The nanobody covers a patch on the N-terminal domain of a copper amine oxidase N-terminal domain-containing protein from Paenibacillus physcomitrellae, made of strands and loops near the start of the chain and a neighboring helix. All structures and outcomes here are computed from models of the interface, and none is measured.

Target: MINGKPLSFNTKPILINGNTMVPFRQIFESLGMNVNWDSKTKNIIATKADLTIKMTLDSFKATVNNKEFILTQTPFDSPDGIVYVNLRFISEAVGATVSWDNVKKIASIDTE

Starting nanobody: EVQLVESGGGLVQAGGSLRLSCVASGIESLSEFMAWYRQPPGNERDWVATIAGGLILYADSVKGRFTVSRDNAKNTLYLQMNSLEPEDTATYYCWDESRGIWGQGTLVTVSS

Folding the sequences together gives this model.
Amino acid sequence: MINGKPLSFNTKPILINGNTMVPFRQIFESLGMNVNWDSKTKNIIATKADLTIKMTLDSFKATVNNKEFILTQTPFDSPDGIVYVNLRFISEAVGATVSWDNVKKIASIDTE
Amino acid sequence: EVQLVESGGGLVQAGGSLRLSCVASGIESLSEFMAWYRQPPGNERDWVATIAGGLILYADSVKGRFTVSRDNAKNTLYLQMNSLEPEDTATYYCWDESRGIWGQGTLVTVSS
């Protein structure tokens, strides 16, 4: 089984408290997602087909298709105006969606 | 006790290739979130590449030349380095993000 596409970033990921943080627009757009950023509410919403990811700056709470997750590192805004998100969370969210899409059409198994 | 041990470093001519290995011991399976970093002489540790579940990210300076892969049966993470340049000279470190542990490093010297 082929993993996702290799990605190359113009802005380097940074390591915060052992968490790899990546620029949110680059990662979501590279995954083919539409990204909405609301600077007033500090909400990040990324969508495609059957996947909706929601996060809020400086909050440990996030959702994937309305399922709650606790982040190991909050999304944050850098002094350079770049918003960073936790790569582990994004990888897990995409992986859960791939598993959900590939499940054998048995709805009770898809409750991840 | 979990340990990461890098190997495969050495002296190589510019344009040459090396494959680095990072063997994880003391665990039943390799972490899903691993990375390669490098520390050039006299400089800070710099990000090279990350494998995060189904995602693989590369620094711009190594894209197209370096390839990360893993062999879960051997608990080993690989870094294939092609078209090496003197600027790639560094001690290369394996990073297990899930466990927060670094390897001891393996020295790569690229001569012109």

Numbering runs sequentially along each chain, with no antibody scheme, and every change is to the binder. At the start, CDR1 and CDR2 lie against the target's helix at Leu87, Arg88, Ser91 and Glu92. CDR2 also follows the target strand from Leu7 to Phe9, while CDR3 reaches target Leu15 and Gly18 to Thr20.

The first variant is Leu55Asn/Trp95Met. Leu55 rests on target Ser91, and Trp95 covers target Leu15 and Gly18. Computed binding falls sharply, and no reliable pose emerges. Losing nonpolar surface at either site could be responsible.

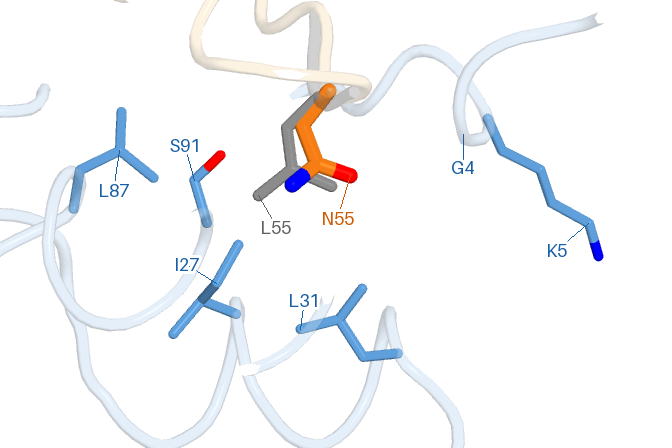
Leu55Asn overlaid on the earlier pose near target Leu31, Leu87 and Ser91, with the old side chain gray, the new one orange and target residues blue. Here and below, any dashes link polar atoms that lie close in one sampled model; only those that persist from model to model count as bonds in the text.

Phe33Tyr/Glu97Lys alters a ring lying against target Arg88 and Glu92, and a carboxylate hydrogen-bonded to the backbone and side chain of target Thr20. Predicted binding is greatly reduced, leaving the pose uncertain. Lysine cannot accept those hydrogen bonds, which makes it the likelier culprit.

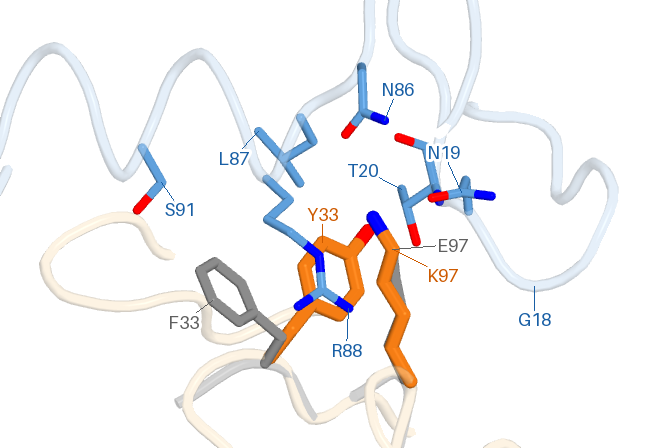
Phe33Tyr/Glu97Lys overlaid on the earlier pose, with target Gly18, Thr20 and Arg88.

Phe33Tyr/Gly53Arg pairs the same ring change with one at a glycine that grazes target Ser91. Predicted binding is essentially unchanged, so the starting design stays. In a shifted pose, Tyr33 hydrogen-bonds to target Glu92 and Arg53 forms a salt bridge with it. The cost of taking these groups out of water may cancel the gain.

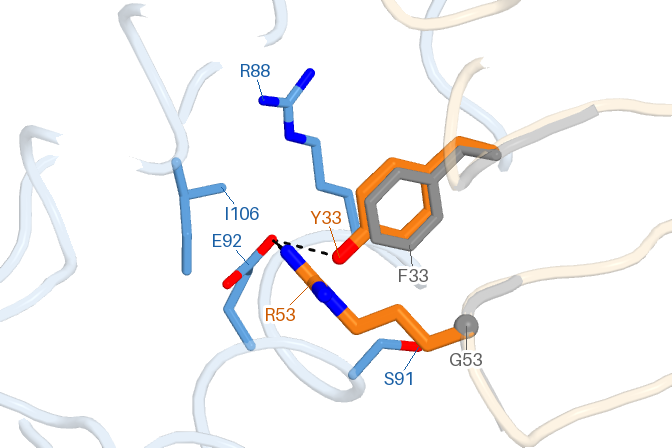
Phe33Tyr/Gly53Arg near target Arg88, Ser91 and Glu92, with the old binder overlaid on the new pose.

In Phe33Trp/Thr50Ser, the ring on target Arg88 and Glu92 grows, and a threonine just reaching target Leu87 shrinks. The pair is computed to be strongly unfavorable. With no dependable pose, crowding of the helix by tryptophan is only a guess.

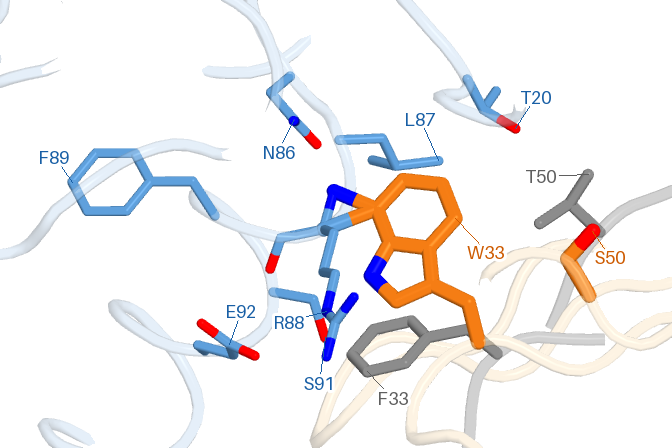
Phe33Trp/Thr50Ser beside target Leu87, Arg88 and Glu92.

Phe33Gly/Leu55Lys replaces that ring along with the leucine on target Ser91. Computed binding drops steeply, and the model finds no convincing placement. Both changes plausibly weaken the nonpolar cover over the helix.

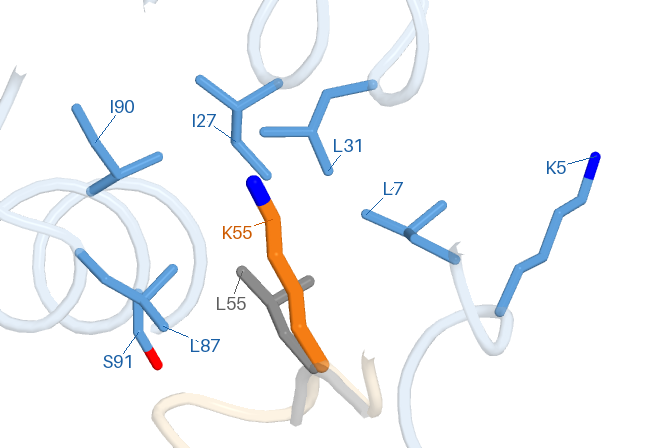
Leu55Lys overlaid on the earlier pose near target Leu31, Leu87 and Ser91.

Phe33Asn/Ile56Leu again changes the ring facing target Arg88 and Glu92, plus an isoleucine that brushes target Leu7. Predicted binding is reduced, with the pose unresolved. Asparagine probably offers too little flat surface, though Leu56 may contribute.

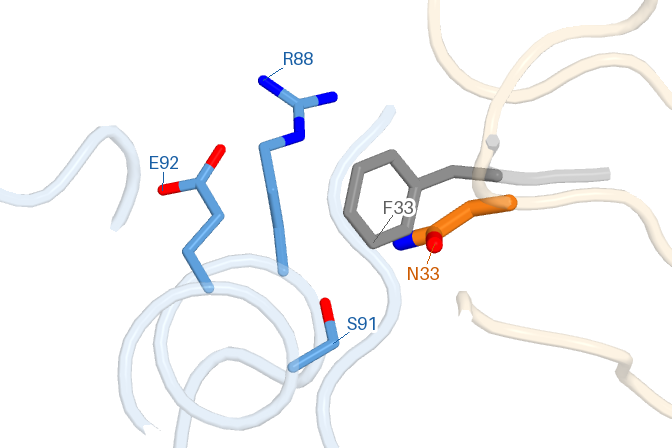
Phe33Asn with target Arg88, Ser91 and Glu92.

Gly53Leu alone adds a side chain where glycine scarcely meets target Ser91. Computed binding goes down. No trustworthy pose is available to explain why, and the starting design remains the best design so far.

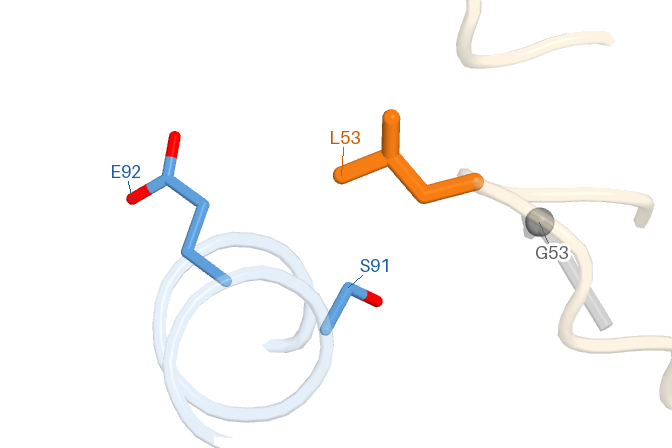
Gly53Leu beside target Ser91 and Glu92.

Phe33Tyr/Ser98Asp changes the ring on target Arg88 and Glu92 and a serine at the fringe of that arginine. Predicted binding is improved, and both changes are carried forward. Asp98 forms a salt bridge with target Arg88, while Tyr33 lies against Arg88 and Ser91. Binder Tyr58 also gains a backbone hydrogen bond to target Phe9. The charge pair is a plausible cause, though it is not tested alone.

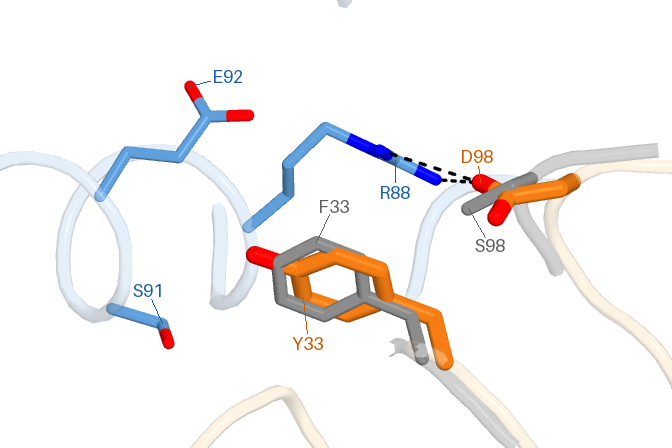
Phe33Tyr/Ser98Asp with target Arg88, Ser91 and Glu92.

Ile56Val/Trp95Pro follows. Ile56 now touches target Met1 and pairs through its backbone with Leu7, while Trp95 sits on target Leu15. Computed binding goes far down, without a credible pose. Proline removes the large ring and may distort CDR3, but the valine cannot be cleared.

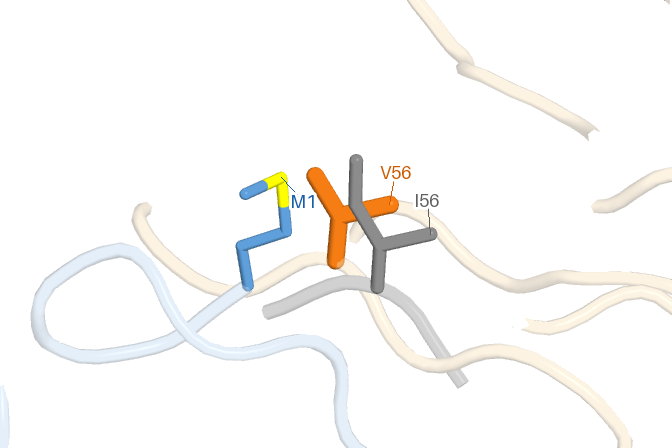
Ile56Val near target Met1.

Gly53Leu/Gly100Gln replaces one glycine skimming target Ser91 and another with no lasting contact. The combination is computed to be favorable and becomes the best design so far. The pose shifts: Leu53 settles on target Ser91 and Glu92, Gln100 hydrogen-bonds to the backbone of target Gly18, and Tyr33 gains a hydrogen bond to Glu92. Since leucine alone lowered predicted binding earlier, the gain may come from Gln100 or depend on the changes already kept.

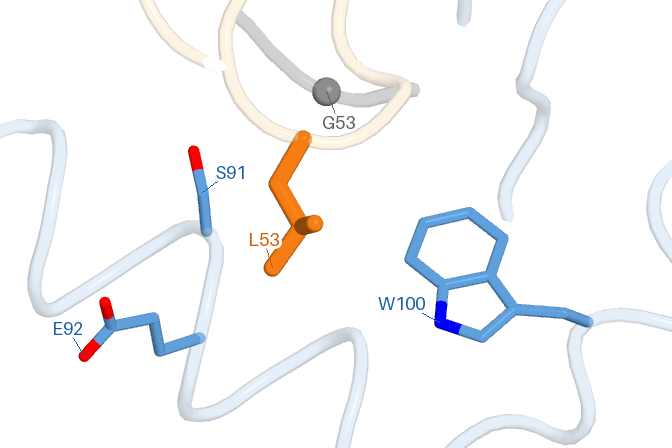
Gly53Leu with target Ser91, Glu92 and Trp100.

Tyr58Asp changes a residue whose backbone pairs with target Leu7. Computed binding goes up, and the change is kept. In another shift of pose, Asp58 makes backbone hydrogen bonds to target Leu7 and Phe9, touches Pro6 and hydrogen-bonds to Ser8. Binder Ala52 loses its bond to target Ser91. A short acceptor appears to suit this strand edge and its serine hydroxyl.

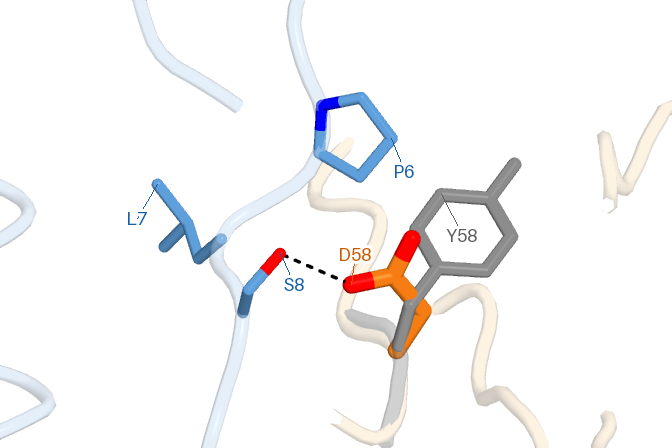
Tyr58Asp alongside target Pro6, Leu7 and Ser8.

Thr50Val/Asp98Glu alters the light contact with target Leu87 and the salt bridge to target Arg88. Predicted binding is much reduced. Val50 presses against Leu87, but Glu98 hardly reaches Arg88 and the bridge disappears. The longer side chain probably misplaces the charge.

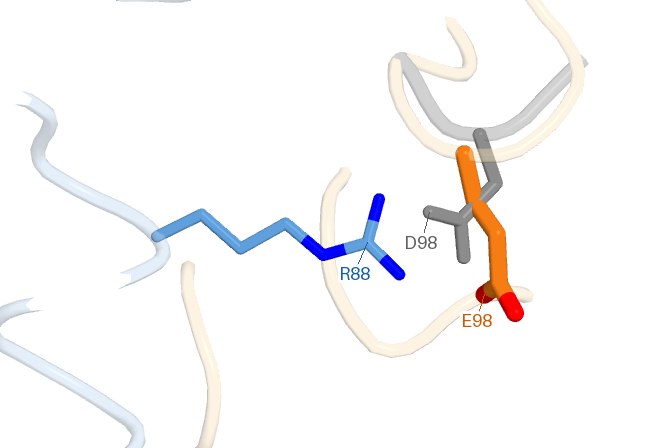
Asp98Glu near target Arg88.

Ile51Met/Gly54Ser changes two CDR2 residues that have no steady hold on the target. Predicted binding is improved, making this the best design so far. Neither new residue makes a steady contact, and binder Leu55 loses one with target Leu31, so the contacts do not explain the gain.

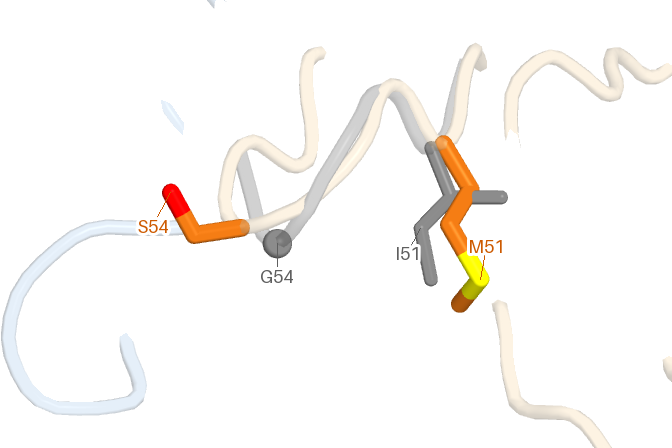
Ile51Met/Gly54Ser, with no target residue close enough to be drawn.

Ser54Ile/Asp58Tyr replaces that non-contacting serine and the aspartate bonded to target Ser8. The pair is computed to be unfavorable. Ile54 reaches target Val94 and Gly95, and Tyr58 touches Pro6 and keeps the backbone pairing but loses the Ser8 bond. That loss may outweigh the added packing.

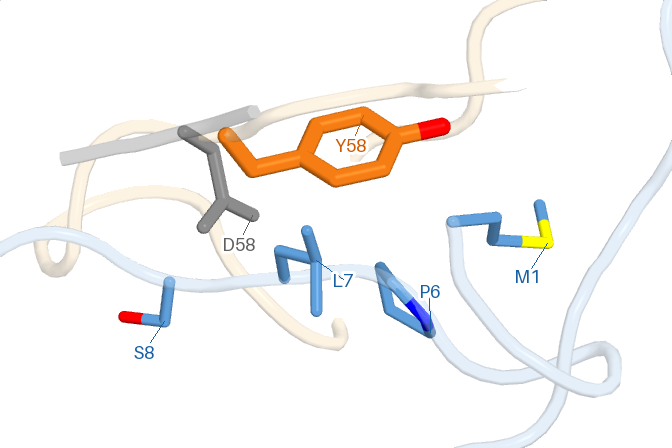
Asp58Tyr with target Pro6, Leu7 and Ser8.

In Tyr33Asp/Ala59Gly, the tyrosine lies on target Arg88 and bonds to Glu92, while the alanine grazes target Phe9. Computed binding goes down steeply. Asp33 gains a salt bridge to Arg88 but gives up the ring's packing and the Glu92 bond, apparently a poor trade. Gly59 keeps a marginal contact and may also loosen the backbone.

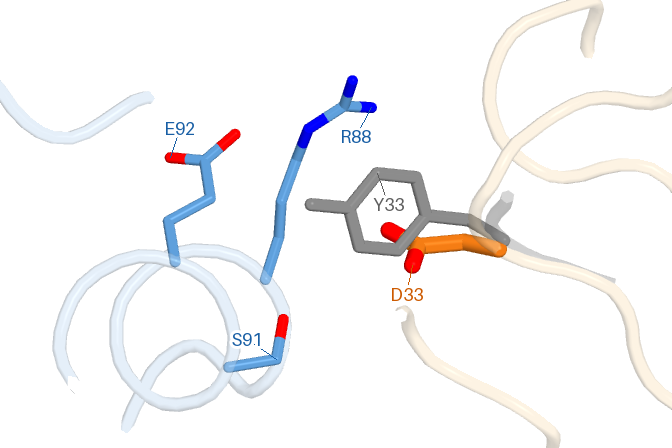
Tyr33Asp with target Arg88, Ser91 and Glu92.

Leu30Ile/Asp58Tyr changes a CDR1 leucine without steady contacts and the aspartate bonded to target Ser8. Predicted binding is reduced. Ile30 stays off the target, and Tyr58 again lacks the Ser8 bond, though binder Asp60 picks one up. Binder Trp47 and Asp60 also lose their packing on target Phe9. The result agrees with the preference for aspartate at 58.

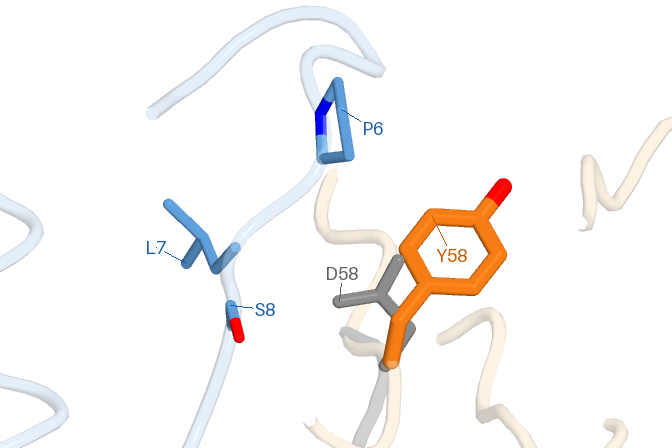
Asp58Tyr beside target Pro6, Leu7 and Ser8.

The best design overall carries Phe33Tyr/Ile51Met/Gly53Leu/Gly54Ser/Tyr58Asp/Ser98Asp/Gly100Gln. Its predicted binding is greatly improved over the start, and its interface is modelled with confidence.

Final nanobody: EVQLVESGGGLVQAGGSLRLSCVASGIESLSEYMAWYRQPPGNERDWVATMALSLILDADSVKGRFTVSRDNAKNTLYLQMNSLEPEDTATYYCWDEDRQIWGQGTLVTVSS

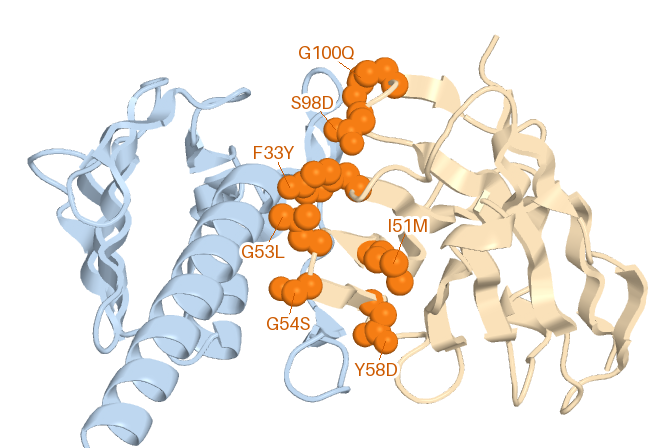
The final complex, with the target pale blue, the binder pale orange and the changed side chains as orange spheres.

Against the target's helix, the predictions favor tyrosine at binder position 33, aspartate at 98 for target Arg88, and nonpolar cover from Leu55, Leu57 and, in the right context, Leu53. Along the target strand they favor backbone pairing through binder 56, 58 and 60, with Asp58 meeting target Ser8. This is the only gain traced to a single change.

Around target Leu15 to Thr20, the favored design keeps binder Trp95 for packing, Glu97 for accepting hydrogen bonds and Gln100 for reaching the backbone. Framework Trp47 covers target Phe9 and Pro13, and Asp46 pairs with target Lys12; neither was varied.

The predictions argue against small residues or tryptophan at binder 33, polar ones at 55, loss of the ring at 95, lysine at 97 and glutamate at 98, although each was tried only alongside another change. A new salt bridge does not guarantee better computed binding, and charge seems to help most when it is well placed and leaves the packing intact.